The binder covers a largely helical surface of the transposon-transfer assisting protein from Stomatobaculum, where hydrophobic side chains lie among acidic ones. All structures and binding effects here are computed predictions, not experimental measurements.

Target sequence: MAFSIEERTLIELYSDLESPSLEKVMQNTERNLPAIEDSELVEQLTSLLHKLSALTDADFRKIDFTDIIGY

Starting 86-residue minibinder: MEPLTMAWRIVKAVKKENDIKLSSRDTSLLLKSGYKIVQSLIKLAEENGLIGKDEKIIEKIIYDLGTEALTIILKEYRKEQEAKAQ

In silico complex, binder last:
Amino acid sequence: MAFSIEERTLIELYSDLESPSLEKVMQNTERNLPAIEDSELVEQLTSLLHKLSALTDADFRKIDFTDIIGY
Amino acid sequence: MEPLTMAWRIVKAVKKENDIKLSSRDTSLLLKSGYKIVQSLIKLAEENGLIGKDEKIIEKIIYDLGTEALTIILKEYRKEQEAKAQ
Repeated sequence: MAFSIEERTLIELYSDLESPSLEKVMQNTERNLPAIEDSELVEQLTSLLHKLSALTDADFRKIDFTDIIGY
Repeated sequence: MEPLTMAWRIVKAVKKENDIKLSSRDTSLLLKSGYKIVQSLIKLAEENGLIGKDEKIIEKIIYDLGTEALTIILKEYRKEQEAKAQ
């Protein structure tokens, strides 16, 4: 399953910019989504959550984050 | 106060104020930088006992400081990109 640059950014942010973790990203997305007021961000995170719920941990580990630099 | 939501707002404000169209990659970098700035400012406010008493005021301060800091970062980033292009 392919993830856009935007999707991979959100995954990294909800991993607190550390090593991406499927469980952590899904937990943070589920916890924070009800409090988010920006409709565009809600749409992106809702879509992301659905895509992540279809993955195994092995599939998630295959996602490449190296083309996204944030230092 | 939620760091991603604040960073998202800050990036929108920086792009609008500077009338700039950014690639998805550049927007991603800006959002990550904004997130780190917001997290640091929230932590500083927490360490000084400011969270929970005047939350709307603290949110505005963080938003304004974050927007100023990210504007500076964006300008330096673009100067570097322009130098590489020539």

Each candidate edits the current lead, the best binder design so far, which is initially the starting design.

## Candidate 1

Problem: Binder K12, in helix 1, forms salt bridges with target D38 and E40. With K12H, would you expect a stronger or weaker binder?

Solution: Much weaker, by prediction. No reliable binding pose emerges. Histidine, shorter and mostly neutral, probably cannot replace lysine beside this acidic pair.

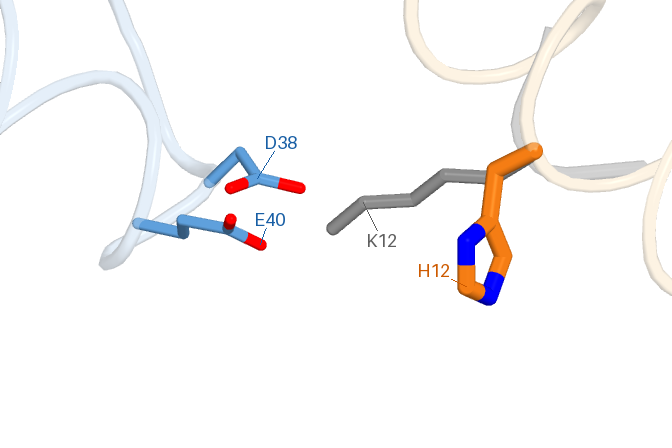
K12H overlaid on the earlier pose near target D38 and E40, with the old side chain gray, the new orange and target residues blue. Throughout, dashed lines are the polar contacts of just the one model drawn; only those that persist from model to model count as bonds in the text.

## Candidate 2

Problem: Binder L4 (helix 1) rests against target L10 and Y14, while binder S24 (helix 2) hydrogen-bonds to target E6. What do you predict for target engagement with L4F and S24E?

Solution: Probably far weaker engagement. The binder's placement becomes uncertain. Crowding by phenylalanine or repulsion between glutamates could be responsible.

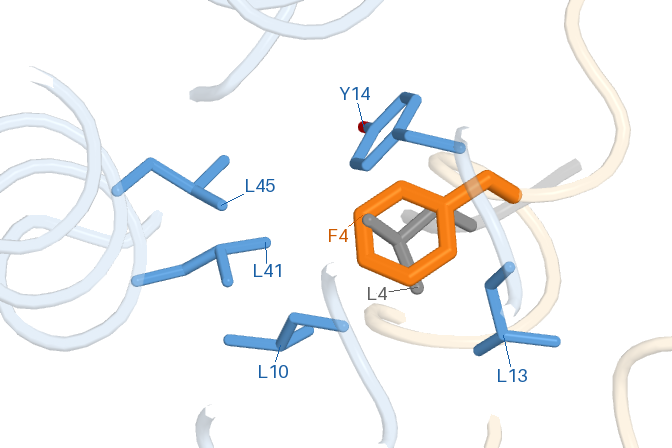
L4F near target L10, Y14, L41 and L45.

## Candidate 3

Problem: Binder E2, in the opening loop, hydrogen-bonds to target Y14 and touches N32. Binder W8 (helix 1) hydrogen-bonds to target D38 and lies against D38, E40 and L41. What are E2D and W8Y likely to do to binding?

Solution: They are predicted to diminish it. Aspartate only grazes the target, and tyrosine keeps just target D38. Either loss could matter.

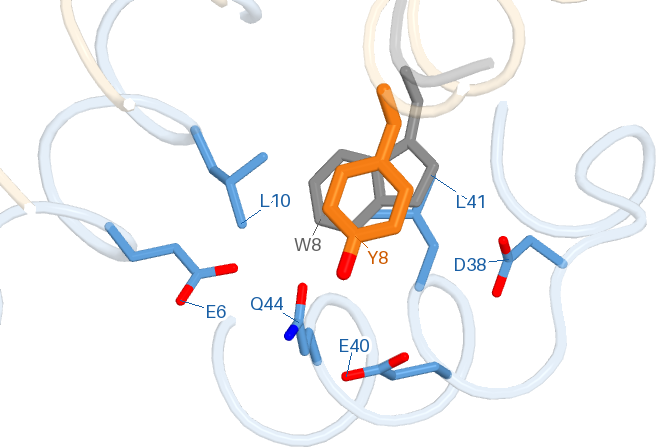
W8Y near target D38, E40 and L41.

## Candidate 4

Problem: Binder Y35 (helix 2) contacts target L13 and L17, and hydrogen-bonds to D16 and the L13 backbone. Does Y35L make a better binder?

Solution: No, a far worse one in the prediction, with no dependable pose. Leucine may lack the broad face that a ring offers the target's leucines.

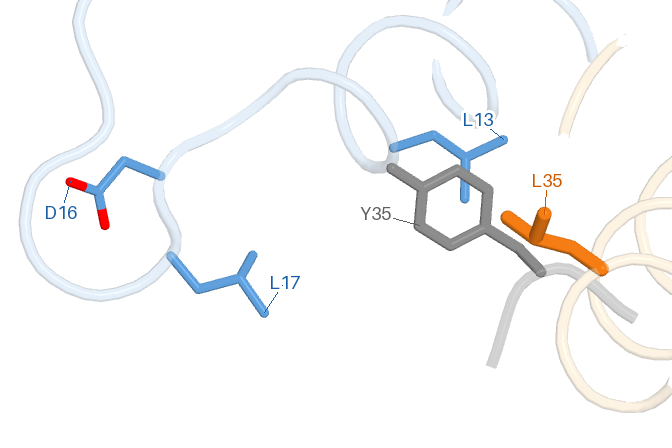
Y35L near target L13, D16 and L17.

## Candidate 5

Problem: Binder W8 covers target D38, E40 and L41. Would W8I help or hurt the interaction?

Solution: It is predicted to hurt badly. No convincing complex forms, perhaps because a small, branched side chain cannot span this patch.

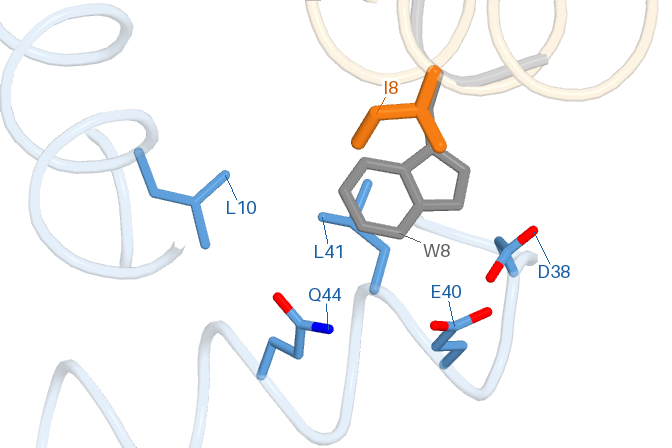
W8I overlaid on the earlier pose near target D38, E40 and L41.

## Candidate 6

Problem: Binder L31 (helix 2) leans on target L13. With L31N, would you expect a stronger or weaker binder?

Solution: Weaker, as modelled. Asparagine touches target T9 instead, and hydrogen bonds to target Y14 and E6 disappear elsewhere. Losing the hydrophobic pairing may shift the binder.

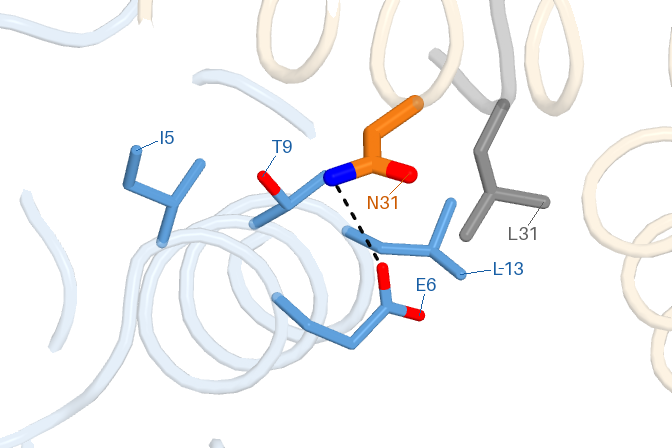
L31N near target T9 and L13.

## Candidate 7

Problem: Binder E2 reaches target Y14 and N32. What consequence do you predict for engagement from E2S?

Solution: Far weaker engagement is expected. The pose is unresolved; serine may be too small to reach either partner.

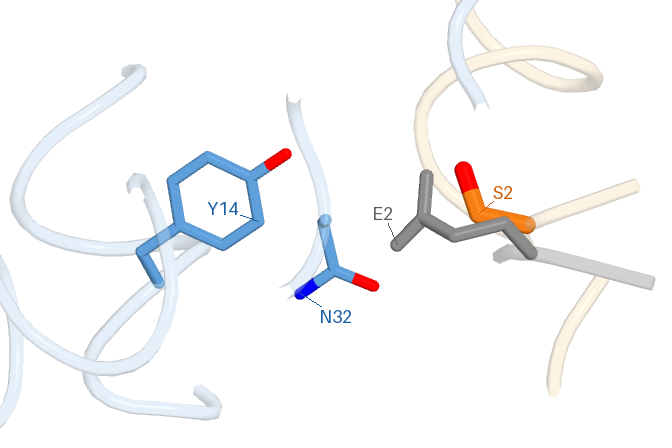
E2S near target Y14 and N32.

## Candidate 8

Problem: E2H replaces the same glutamate beside target Y14 and N32. What is it likely to do to binding?

Solution: Likely nothing, the prediction says, and the current lead stays. Histidine loses the hydrogen bond and merely brushes target N32, so the contacts do not explain this tolerance.

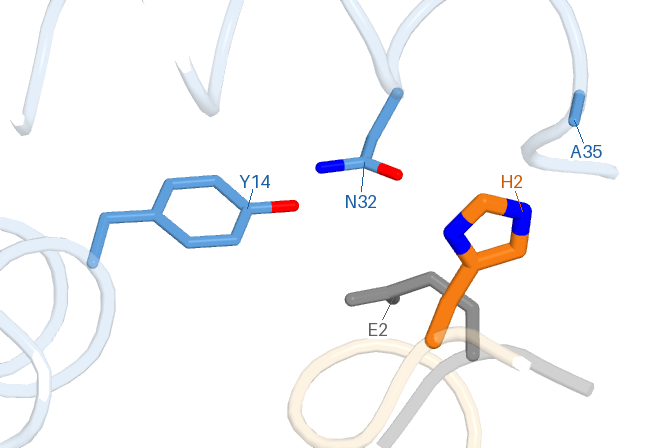
E2H near target Y14, N32 and A35.

## Candidate 9

Problem: Binder R25 (helix 2) only skims target I5 and D67. Does R25V make a better binder?

Solution: No, a worse one, as computed. Valine and binder Y77 now meet target I69, but binder K32 loses its hydrogen bond to the target I68 backbone, possibly a poor trade.

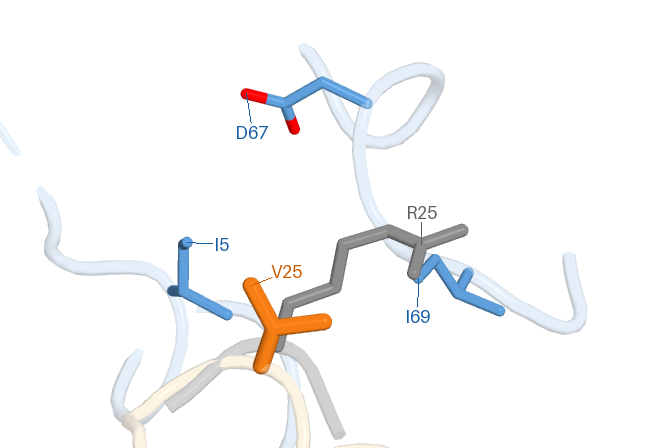
R25V near target I5, D67 and I69.

## Candidate 10

Problem: Binder W8 sits on target D38, E40 and L41, and binder R25 grazes target I5 and D67. Would W8F with R25Y help or hurt?

Solution: Hurt, severely, in the prediction. With no trustworthy pose and two simultaneous edits, the cause is unclear.

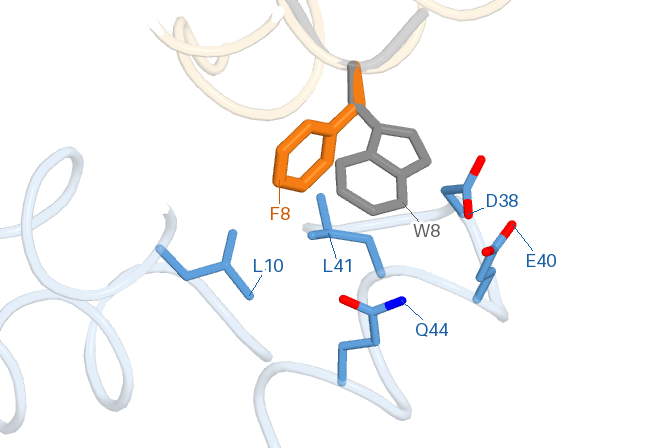
W8F overlaid on the earlier pose near target D38, E40 and L41.

## Candidate 11

Problem: Binder T5 (helix 1) scarcely reaches target I36 and L41. With T5D, would you expect a stronger or weaker binder?

Solution: Stronger, by prediction, and this becomes the current lead. Aspartate contacts target I36 and E37 and hydrogen-bonds to the backbone of E37 and D38. Binder E2 also gains contacts with target N32, A35 and I36. A carboxylate suits a loop's exposed backbone amides, which probably outweighs the like charge of target E37.

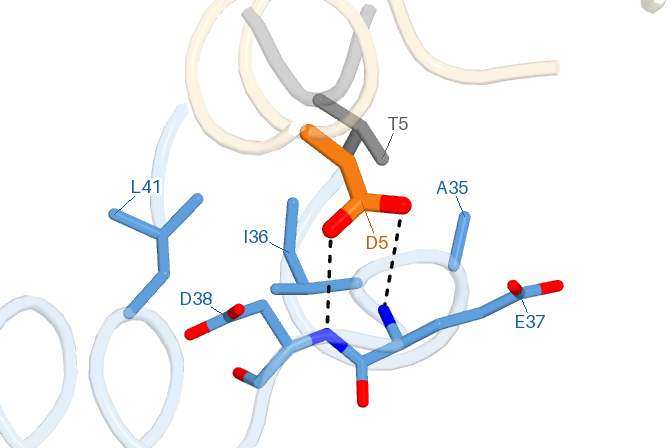
T5D near target I36, E37 and D38.

## Candidate 12

Problem: Binder Y35 now rests on target L13 and hydrogen-bonds to its backbone. What do you predict for engagement with Y35F?

Solution: Probably no change in modelled engagement, so tyrosine stays. Phenylalanine still meets target L13, though binder E2 loses a hydrogen bond to target N32. Taken with Y35L, this suggests the ring matters more than the hydroxyl.

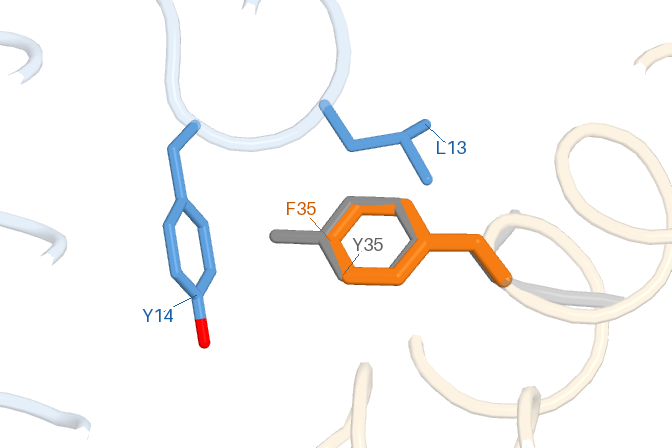
Y35F near target L13 and Y14.

## Candidate 13

Problem: Binder S24 hydrogen-bonds to target E6. Binder K32 (helix 2) forms a salt bridge with target E12, touches L13 and hydrogen-bonds to the I68 backbone. What are S24R and K32I likely to do to binding?

Solution: They are predicted to enhance it, and both join T5D in the current lead. Arginine lies along target I5 and forms a salt bridge with E6, while isoleucine nestles among target T9, L13 and I68. Binder R25 and L29 settle against target I5 and I68, respectively. Charge pairing and hydrophobic burial may both contribute, but neither edit is tested alone.

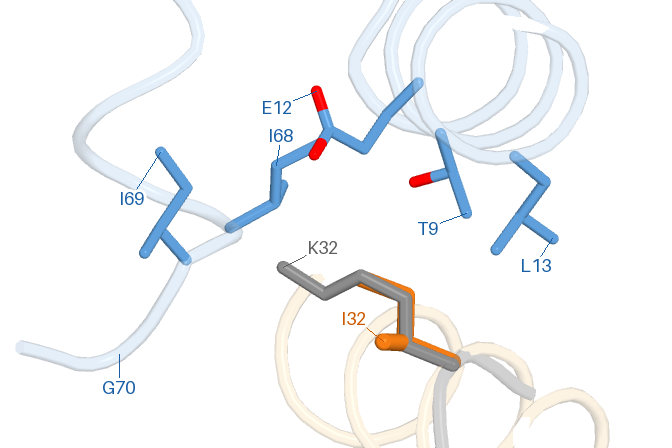
K32I near target T9, E12, L13 and I68.

## Candidate 14

Problem: Binder W8 hydrogen-bonds to target D38 and now covers D38, E40, L41 and Q44. Does W8F alone make a better binder?

Solution: No, predicted binding is comparable, and tryptophan stays. Phenylalanine covers the same residues, so the hydrogen bond seems dispensable here. This casts suspicion on R25Y in candidate 10, although the lead has since changed.

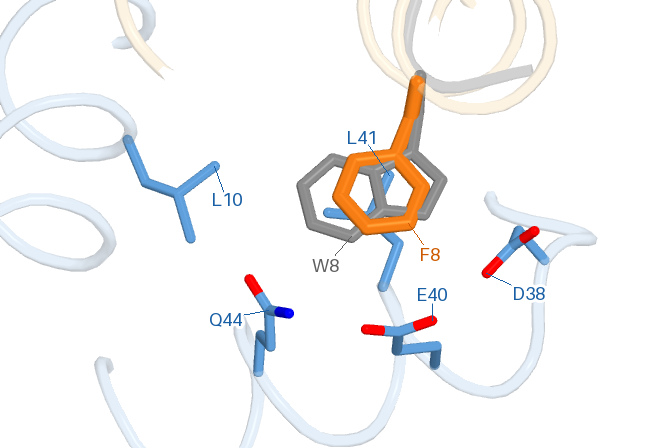
W8F near target D38, E40, L41 and Q44.

## Candidate 15

Problem: Binder E2 hydrogen-bonds to target Y14 and contacts N32, A35 and I36. Binder P3, starting helix 1, has no lasting target contact. Would E2D with P3I help or hurt?

Solution: Hurt, as modelled. Aspartate keeps only target Y14 and N32, the new isoleucine finds no steady partner, and binder I32 leaves target L13. Shorter reach or the loss of proline's rigidity could be responsible.

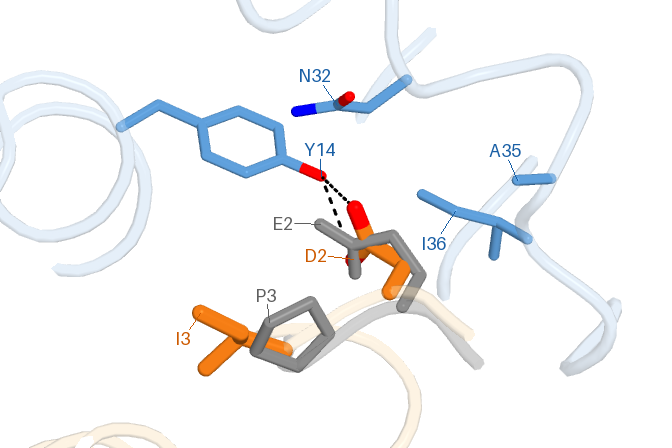
E2D and P3I with target Y14, N32, A35 and I36.

## Candidate 16

Problem: Binder D5 holds the target loop from I36 to D38, and binder L29 (helix 2) touches target I68. With D5E and L29Y, would you expect a stronger or weaker binder?

Solution: Neither; the prediction is comparable, and the edits are not kept. Glutamate preserves the backbone hydrogen bonds and tyrosine moves to target I69, plausibly an even exchange.

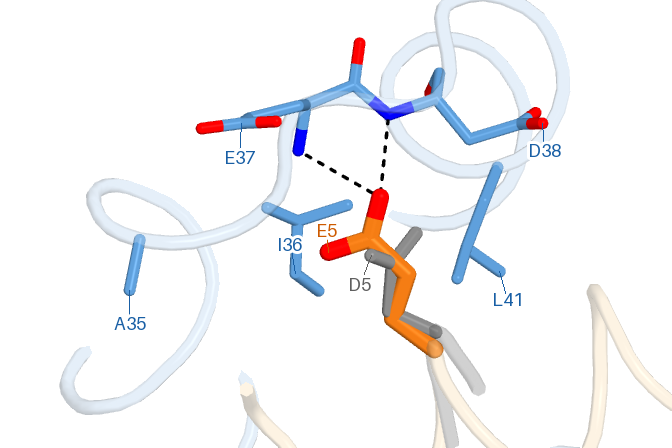
D5E near target I36, E37, D38 and L41.

## Candidate 17

Problem: Binder E2 hydrogen-bonds to target Y14, while binder R24 contacts target I5 and pairs with E6. What do you predict for engagement with E2Q and R24K?

Solution: Weaker engagement is expected. Glutamine keeps its packing but loses the hydrogen bond, and lysine keeps the salt bridge but loses target I5. Either loss may outweigh a new salt bridge between binder R9 and target E37.

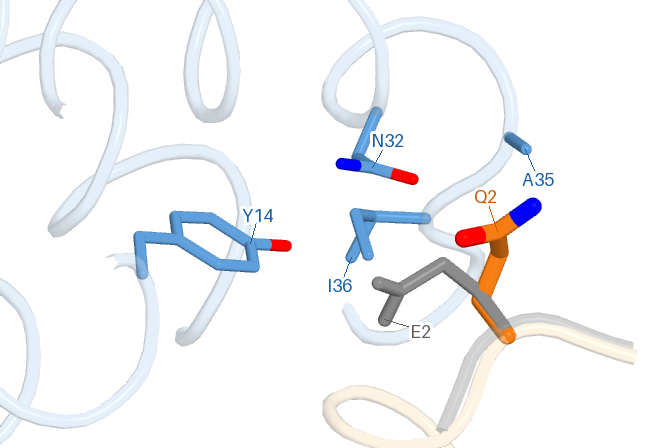
E2Q near target Y14, N32, A35 and I36.

## Candidate 18

Problem: Binder E2 spans target Y14, N32, A35 and I36. What is E2D alone likely to do to binding?

Solution: Likely diminish it, by prediction. Aspartate retains the hydrogen bond to target Y14 and touches I36, but loses N32 and A35. With charge unchanged, reach appears to matter.

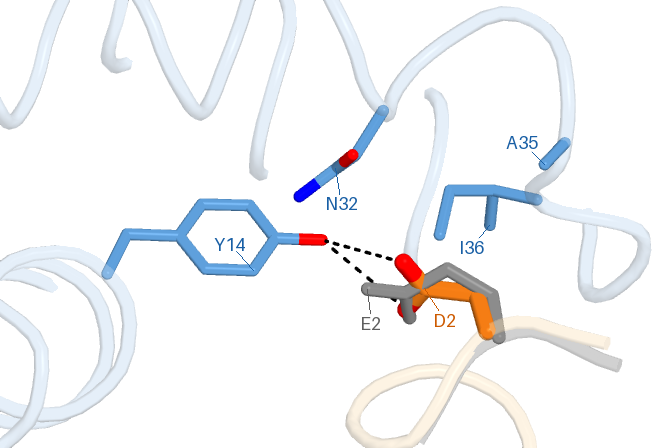
E2D near target Y14, N32, A35 and I36.

## Candidate 19

Problem: Binder E82 (helix 3) makes no persistent target contact. Does E82A make a better binder?

Solution: No, predicted binding is about the same, and the edit is not kept. Alanine also lacks a target partner, which probably explains the result.

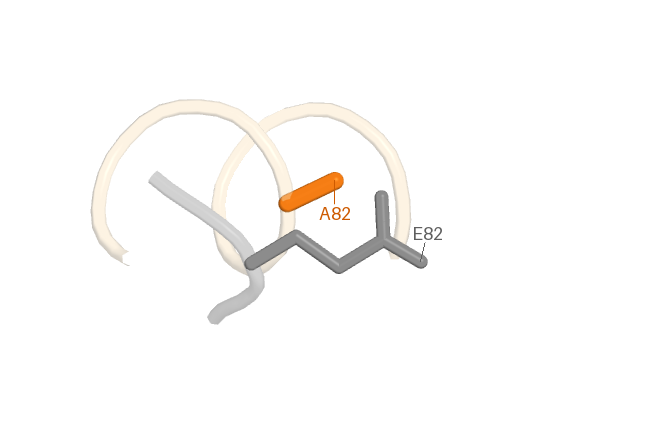
E82A, with no target residue close enough to draw.

## What this target wants

The best design is candidate 13, which carries T5D, S24R and K32I and is predicted to bind far better than the start.

Final sequence: MEPLDMAWRIVKAVKKENDIKLSRRDTSLLLISGYKIVQSLIKLAEENGLIGKDEKIIEKIIYDLGTEALTIILKEYRKEQEAKAQ

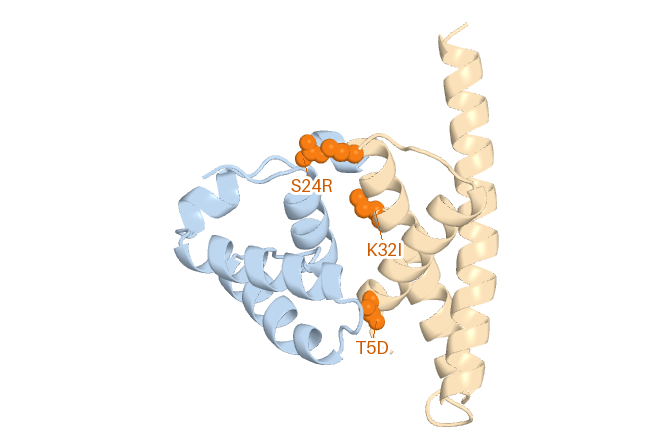
The final complex, with the target pale blue, the binder pale orange and the changed side chains as orange spheres.

In and around binder helix 1, the predictions favor a carboxylate at position 5 for the backbone of target E37 and D38, an aromatic ring at 8 (tryptophan or phenylalanine), and lysine at 12 for target D38 and E40. Binder L4 fills the hydrophobic patch of target L10, Y14, L41 and L45. Glutamate suits binder position 2, though histidine is tolerated in the starting design.

In binder helix 2, they favor the combination of arginine at 24, against target I5 and E6, and isoleucine at 32, among target T9, L13 and I68. Leucine at 31 and an aromatic ring at 35 complete the cover over target L13.

The predictions argue against shortening binder position 2 to serine or aspartate, replacing the rings at 8 or 35 with aliphatic side chains, and placing histidine at 12, valine at 25 or asparagine at 31.